Biochemist: The target is eL30, a protein of the large ribosomal subunit. Where does our antibody Fv sit on it?

Structural biologist: On a patch formed mostly by helices and loops. Every structure and outcome here is a computational prediction, and none comes from an assay.

Biochemist: We number sequentially along each chain, without an antibody scheme.

Target: MAPKTNKSADSINARLALVMKSGKYNIGYNSTLNSLRSGKSKLVIISSNCPPLKKSELEYYAMLSQTQVHHFSGTNRELGNACGKYFSICTLGITDAGDSDIIPSH

Starting design: VH: QVQLVQSGAEVKKPGASVKVSCKASGYTSTNYIMNWMRQAPGQGLEWMGWIRSGPGIATYADKFQGRVTFTLDTSISTAYMELSRLRSDDTAVYYCARLDLTLDDRGDYWGQGTLVTVSS VL: DVVMTQSPLSLPVTLGQPASISCRSSQSLEDEDGDSILHWYLQKPGQSPQLLIYLASNRASGVPDRFSGSGSGTDFTLKISRVEAEDVGVYYCMQLWYEPHTFGQGTKLEIK

The two are predicted to dock like this:
């Protein structure tokens, strides 16, 4: 079951909330990078202010594993809030979307 | 400046349910997380869970899973906590709180607390 | 669940003297950026808790500079350089790194 509200205002935040409730994920650069290297990530979300070196490395490994990258428009604080956390998140690796439709189909 | 105003004290019998309201006023973001805590008389604080605005998705601490329900009515900026099958050890002050240090805020907002007394 | 252990649980202090409260976590609260996701709250008599310190060491808005927080990982300290009458209440540490979020038992500060 995917959440439904105004599609422009709620799409990414609602989809992230469902991932956090019903899915499987890795929070942070190191765990996401390790998940990409092992081929387990299906989507990587990167905050707008992720340090350029980390962003470049994540994009490189995502390309090698053919994993999609979503560039979140908000900062690491906003991504943390969107994930229901009281800390900043610069990188989120999603391995199982659960009930969320955040991972687009081919 | 956000203010959270909770409903008044309640006295309940064991086995009943209670529904506590928490109304937000003042400047309010539409993207927030409302937490619920409780504090038994003379005891420390206990986190019960949270509900996210928008999709209304809630997470409950395992201890309360199956007995507590969080809901939101965004049209009146009000969050609700309903606790069922009350026992005497549910006697506590219940707090709603917006514990959000992200974005533009540098502090928490807590309701004034709602005393729920469960006695036979 | 992450256990937060405070000491002392009761802290009588002479007005104007320093006070120190310890908080220990059963698990590290440190994120990849080196921040410890640990907050300190004061609950004055008859009031709701209020935030004093966030992320182990940062004072919340409006909190006097006599309050300071330190520590990282598993060991944290709240210090009051000179206790004033308005500082009476119960102090809690709270971790927000793991769910469920958990509080210390509280430290009751009293003027003796």
């Amino acid at each position: 079951m995917a959440p439904k509200t105004n599609k422009s205002a709620d799409s990414i935040n609602a989809r992230l909330a469902l991932v956090m409730k019903s899915g499987k994920y890795n929070i942070g650069y190191n765990s996401t990078l390790n998940s990409l290297r092992s081929g387990k990530s299906k989507l990587v979300i990167i905050s707008s202010n992720c340090p350029p070196l980390k962003k470049s490395e994540l994009e490189y490994y995502a390309m090698l594993s053919q994993t999609q990258v979503h560039h979140f428009s908000g900062t690491n604080r906003e991504l943390g809030n969107a994930c229901g956390k009281y800390f900043s998140i610069c990188t989120l690796g999603i391995t199982d979307a659960g009930d969320s439709d955040i991972i687009p189909s081919h | 400046q956000v203010q959270l105003v909770q409903s008044g004290a309640e006295v309940k019998k064991p086995g009943a349910s209670v529904k506590v309201s928490c109304k937000a006023s003042g400047y309010t973001s539409t993207n927030y997380i409302m937490n619920w805590m409780r504090q038994a008389p003379g005891q420390g604080l206990e986190w019960m869970g949270w509900i996210r605005s928008g999709p209304g998705i809630a997470t409950y601490a395992d201890k309360f899973q199956g007995r507590v329900t969080f809901t939101l009515d965004t049209s009146i900026s009000t969050a609700y906590m309903e606790l069922s099958r009350l026992r005497s050890d549910d006697t506590a002050v219940y707090y709603c709180a917006r514990l959000d240090l992200t974005l533009d805020d540098r502090g928490d907002y807590w309701g004034q607390g709602t005393l729920v007394t469960v006695s036979s | 669940d992450v256990v937060m252990t405070q000491s002392p649980l009761s802290l009588p202090v002479t007005l104007g003297q320093p006070a120190s409260i310890s908080c220990r976590s059963s698990q590290s609260l440190e994120d990849e950026d080196g921040d410890s996701i640990l907050h300190w709250y004061l609950q004055k008599p008859g009031q709701s808790p209020q935030l004093l310190i966030y992320l182990a060491s940062n004072r919340a808005s409006g909190v006097p500079d006599r309050f300071s927080g330190s520590g990282s990982g598993t060991d944290f300290t709240l210090k009051i350089s000179r206790v004033e009458a308005e500082d009476v209440g119960v102090y809690y540490c709270m971790q927000l790194w793991y769910e469920p979020h958990t509080f210390g038992q509280g430290t009751k500060l009293e003027i003796k």

The first mutant is heavy I33K, in CDR-H1, where isoleucine rests against target Gly84. What happens?

Structural biologist: The modelled interaction gets stronger, and this becomes the baseline. Lysine keeps that contact, reaches target Tyr86 and hydrogen-bonds to the Gly84 backbone. Its amine probably suits an exposed carbonyl there.

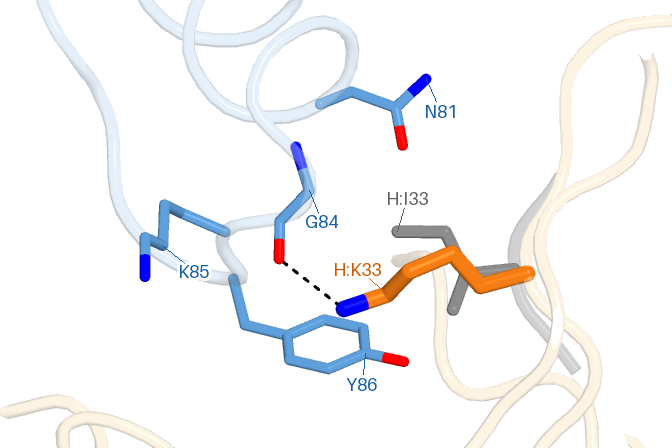
Heavy I33K beside target Gly84 and Tyr86, with the old side chain gray, the new one orange and target residues blue. Here and below, any dashes link polar atoms that lie close in one sampled model; the description keeps to bonds found in a majority of the models.

Biochemist: And heavy R52K, in CDR-H2? The arginine touches target Ala82 and hydrogen-bonds to the Asn81 and Ala82 backbones.

Structural biologist: Predicted strength is about level, so arginine stays. Lysine keeps only the Asn81 bond, while heavy Pro55 gains contact with target Ala14, perhaps compensating.

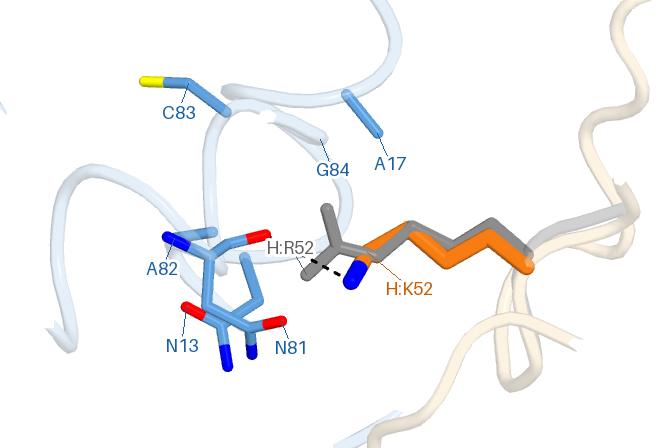
Heavy R52K near target Asn81 and Ala82.

Biochemist: What about heavy K33W, replacing the lysine bonded to target Gly84?

Structural biologist: That weakens the modelled interaction. Tryptophan hydrogen-bonds to target Asn81 and lies against Cys83 and Gly84, but apparently this cannot replace the Gly84 backbone bond and Tyr86 contact.

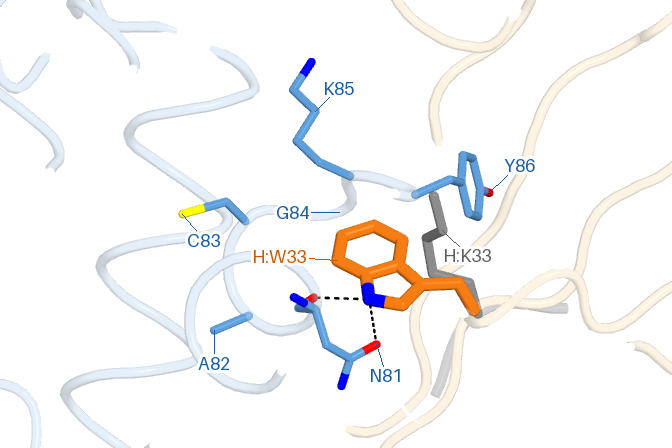
Heavy K33W with target Asn81, Cys83 and Gly84.

Biochemist: Take light E32R/D33Q, in CDR-L1. Glu32 touches target Gly28 and Tyr29 and bonds to the Tyr29 and Asn30 backbones; light Asp33 hydrogen-bonds to target Asn76.

Structural biologist: The modelled interaction gets far weaker, with no reliable placement of the antibody. The site may prefer acidic hydrogen-bond acceptors here, but the mutations cannot be judged separately.

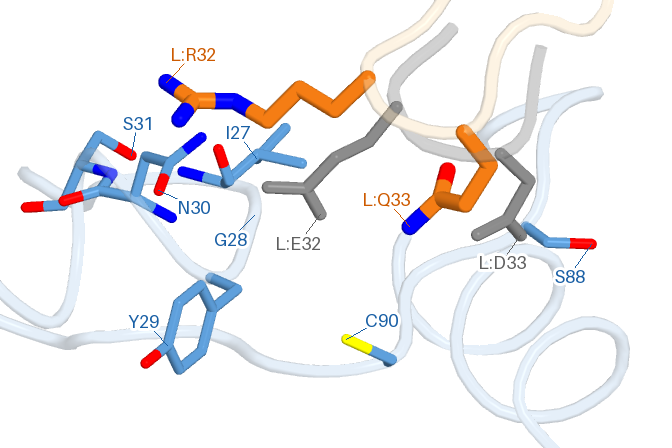
Light E32R/D33Q laid onto the baseline pose, near target Gly28, Tyr29 and Asn30.

Biochemist: Heavy K33Y with light D33N changes the partners of target Gly84 and Asn76. How does it fare?

Structural biologist: Much weaker in the prediction, and the pose is too uncertain to read contacts. Aromatic bulk, the lost charges or both could be responsible.

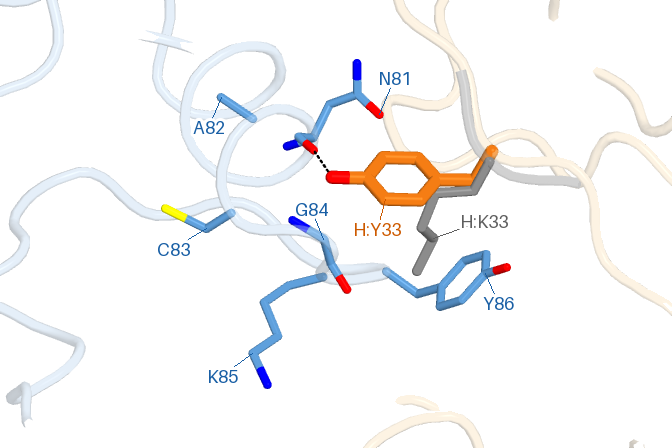
Heavy K33Y near target Gly84 and Tyr86.

Biochemist: Next is heavy T102L with light W97M. The CDR-H3 threonine only grazes target Arg77 and Asn81; the CDR-L3 tryptophan leans on target Phe87.

Structural biologist: The modelled interaction gets far stronger, and both mutations join the baseline. Leucine nestles against target Tyr86 and Phe87, methionine keeps the Phe87 contact, and heavy Leu103 now meets target Asn81. Covering the aromatic rings plausibly helps, though neither mutation is tested alone.

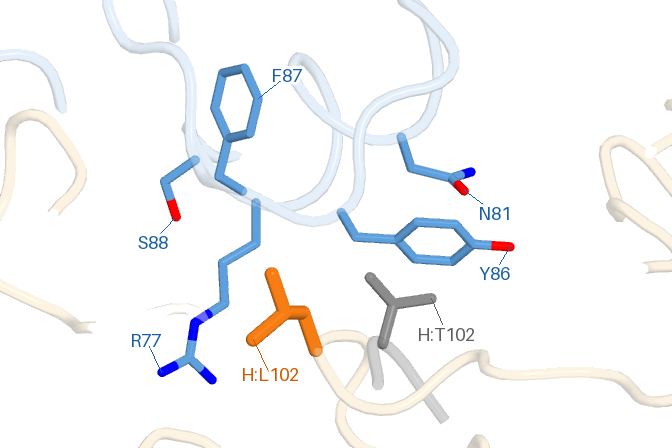
Heavy T102L with target Arg77, Tyr86 and Phe87.

Biochemist: What does light L96M do? That CDR-L3 leucine sits against target Tyr86.

Structural biologist: It makes the modelled interaction weaker. Methionine still touches Tyr86, but heavy Leu99 no longer does, and heavy Lys33 trades its target Gly84 bond for one to Asn81. The longer side chain seems to disturb its neighbours.

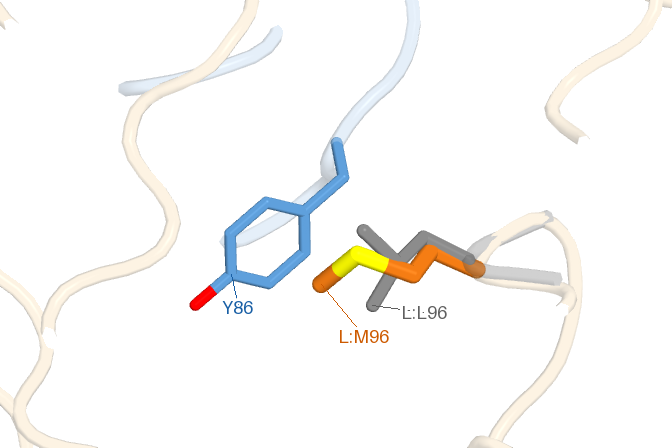
Light L96M beside target Tyr86.

Biochemist: And heavy K33R/D108A? The lysine contacts target Gly84 and Tyr86; the aspartate, in CDR-H3, has no consistent target partner.

Structural biologist: Modelled strength hardly moves, so the baseline stands. Arginine preserves the Gly84 backbone bond and adds bonds to target Asn81 and the Lys85 backbone, while alanine makes no lasting contact. Another long, positive donor appears acceptable.

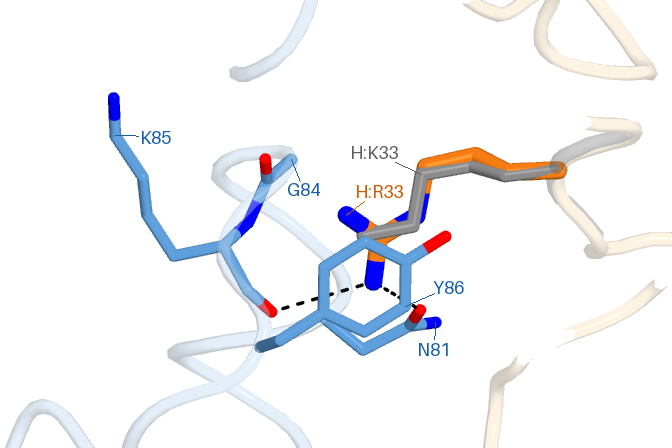
Heavy K33R with target Asn81, Gly84 and Lys85.

Biochemist: Suppose heavy G54A accompanies light L96M. The CDR-H2 glycine brushes target Ala14, and the leucine meets target Tyr86.

Structural biologist: The predicted interaction weakens. Alanine finds no stable partner, and the same contacts shift as with light L96M alone, suggesting methionine accounts for the loss.

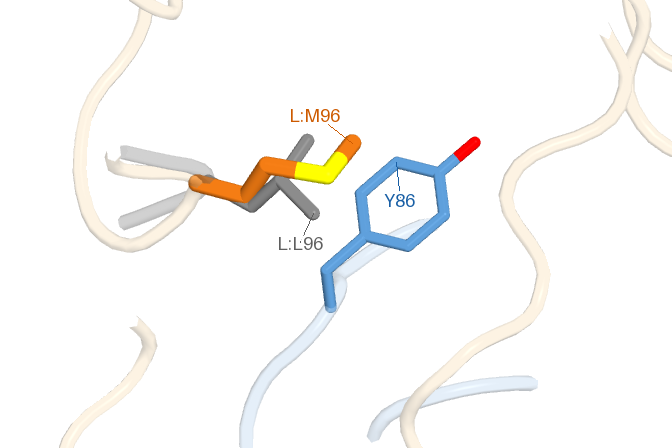
Light L96M, from the paired mutant, beside target Tyr86.

Biochemist: How about heavy N31D/D105P? The CDR-H1 asparagine rests on target Asn13; the CDR-H3 aspartate has no regular target contact.

Structural biologist: The modelled interaction strengthens, and both are carried forward. Heavy Asp31 only skims Asn13, and Pro105 makes no steady contact. Elsewhere, heavy Leu102's backbone bonds to target Arg77, light Glu32 bonds to target Cys90's backbone, and heavy Pro55 replaces Arg52 against target Ala17. Proline might stiffen the loop, but the mutated residues' own contacts don't explain the gain.

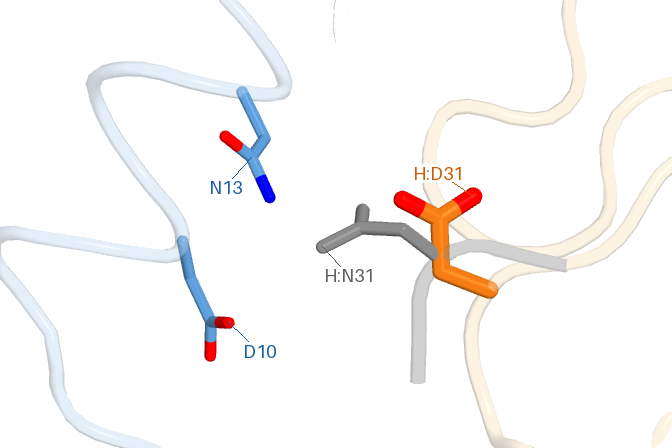
Heavy N31D near target Asp10 and Asn13.

Biochemist: Heavy K33V puts valine where lysine meets target Gly84 and Tyr86. The result?

Structural biologist: A weaker modelled interaction. Valine scarcely reaches Tyr86 and its side chain cannot hydrogen-bond to Gly84, so both length and polarity probably count.

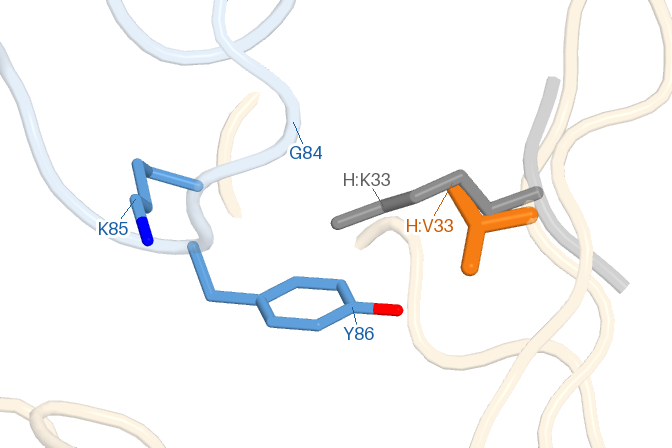
Heavy K33V with target Gly84 and Tyr86.

Biochemist: Consider heavy L102Q with light H101I. The leucine contacts target Arg77, Tyr86 and Phe87, and the CDR-L3 histidine flanks Tyr86.

Structural biologist: Predicted binding gets weaker. Glutamine keeps those neighbours and bonds to target Ser88, but the backbone bond to Arg77 goes, as does light Asp35's salt bridge with it. Isoleucine hardly meets Tyr86. Either mutation could be at fault.

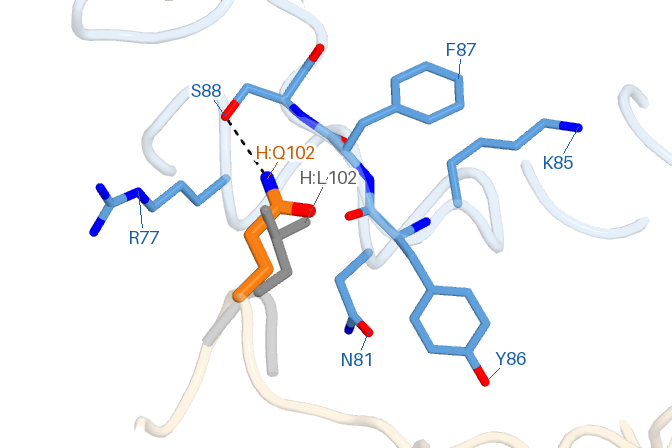
Heavy L102Q among target Arg77, Tyr86, Phe87 and Ser88.

Biochemist: What of heavy K33L with light L96I? Both existing residues touch target Tyr86, and lysine also bonds to Gly84.

Structural biologist: The modelled interaction becomes much weaker. Both replacements still meet Tyr86, but the Gly84 bond disappears, and light Ile37 and His101 lose the ring. Isoleucine's branching near the backbone may compound the missing bond.

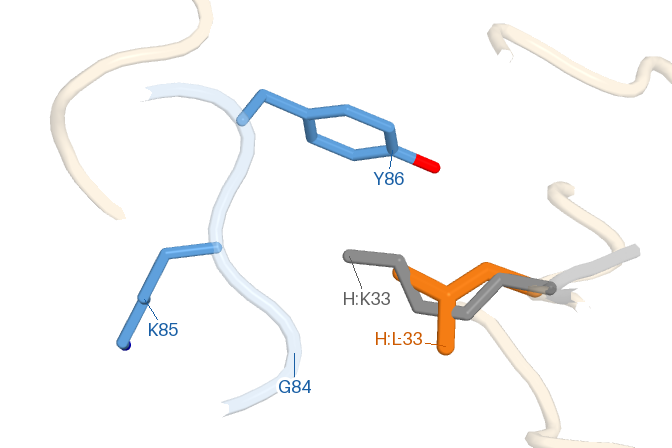
Heavy K33L near target Gly84 and Tyr86.

Biochemist: And light E32R/L96V? The glutamate now touches target Gly28 and Cys90 and bonds to the Tyr29 and Cys90 backbones; the leucine borders target Tyr86.

Structural biologist: Far weaker, as modelled. Arginine keeps only the Gly28 contact, probably because its side chain cannot accept hydrogen bonds. Valine still touches Tyr86, but light Ile37 loses it, so both mutations may contribute.

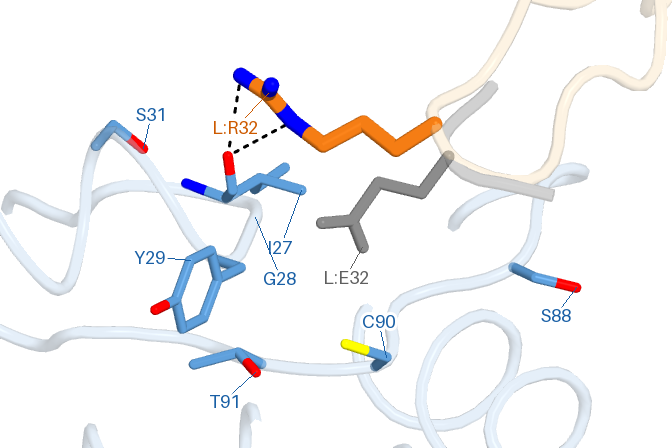
Light E32R with target Gly28, Tyr29 and Cys90.

Biochemist: Heavy K33M/R52S replaces side chains bonded to the target's Gly84 and Ala82 backbones. What follows?

Structural biologist: The computed interaction gets weaker. Methionine packs much as lysine does but without the bond, serine has no lasting contact, and heavy Pro55 leaves target Ala17. The lost hydrogen bonds are a likely cause, in unknown shares.

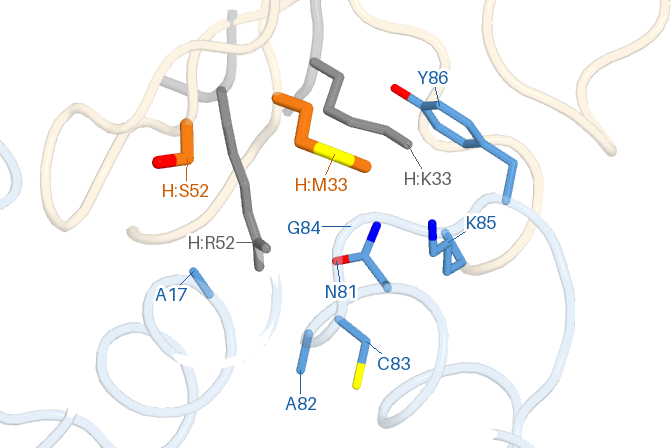
Heavy K33M/R52S near target Ala82, Gly84 and Tyr86.

Biochemist: What about light I37K, in CDR-L1? The isoleucine lies against target Tyr86 and Phe87.

Structural biologist: The modelled interaction is essentially unchanged, and isoleucine stays. Lysine retains Phe87, presumably through its hydrocarbon stem. Heavy Leu102 and light Glu32 each gain and lose contacts, which may balance out.

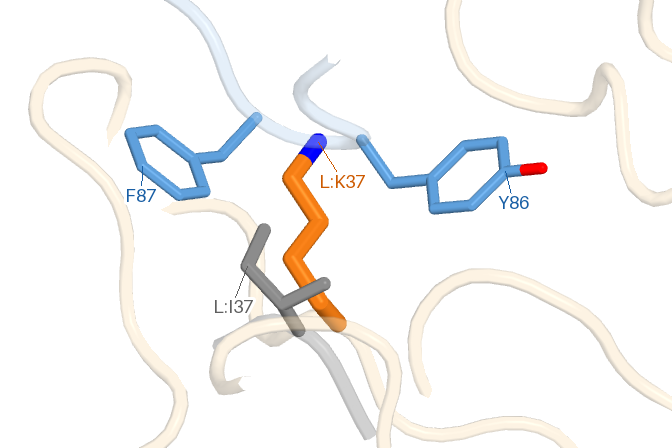
Light I37K beside target Tyr86 and Phe87.

Biochemist: Which design ranks highest overall?

Structural biologist: Heavy N31D/I33K/T102L/D105P with light W97M. Its modelled interaction is far stronger than the starting design's, and its interface is confidently predicted.

Final design: VH: QVQLVQSGAEVKKPGASVKVSCKASGYTSTDYKMNWMRQAPGQGLEWMGWIRSGPGIATYADKFQGRVTFTLDTSISTAYMELSRLRSDDTAVYYCARLDLLLDPRGDYWGQGTLVTVSS VL: DVVMTQSPLSLPVTLGQPASISCRSSQSLEDEDGDSILHWYLQKPGQSPQLLIYLASNRASGVPDRFSGSGSGTDFTLKISRVEAEDVGVYYCMQLMYEPHTFGQGTKLEIK

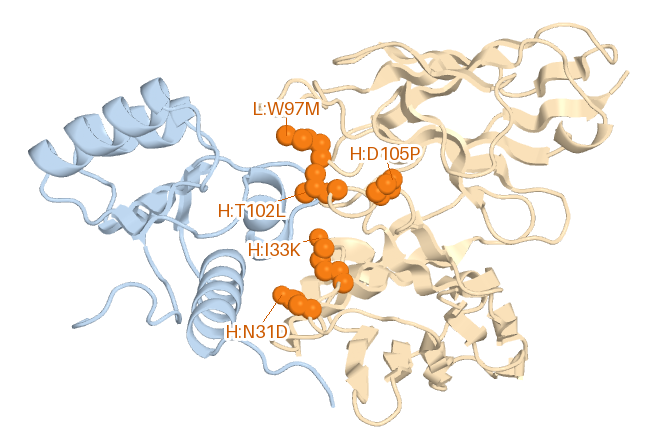
The final complex, with the target pale blue, the antibody pale orange and side chains that differ from the start as orange spheres.

Biochemist: So what does this target want from a binder?

Structural biologist: The predictions favor close, largely nonpolar packing around target Tyr86 and Phe87, supplied by heavy Leu99 and Leu102 and light Leu96, Met97, His101 and the more replaceable Ile37. Heavy Asn35 hydrogen-bonds to that tyrosine, while heavy Ile57 covers target Ala17, Leu18 and Lys21.

They also favor polar side chains that reach the target's backbone: a long, positive donor at heavy 33 for target Gly84, and arginine or lysine at heavy 52 near target Asn81 and Ala82. CDR-L1 fares best kept acidic, with light Glu32 bonding to target Tyr29 and Cys90, light Asp33 to target Asn76, and light Asp35 pairing with target Arg77.

The predictions argue against hydrophobic or aromatic residues at heavy 33 and against methionine at light 96. On the evidence of paired mutations only, they also discourage valine or isoleucine at light 96 and removing the acids at light 32 and 33.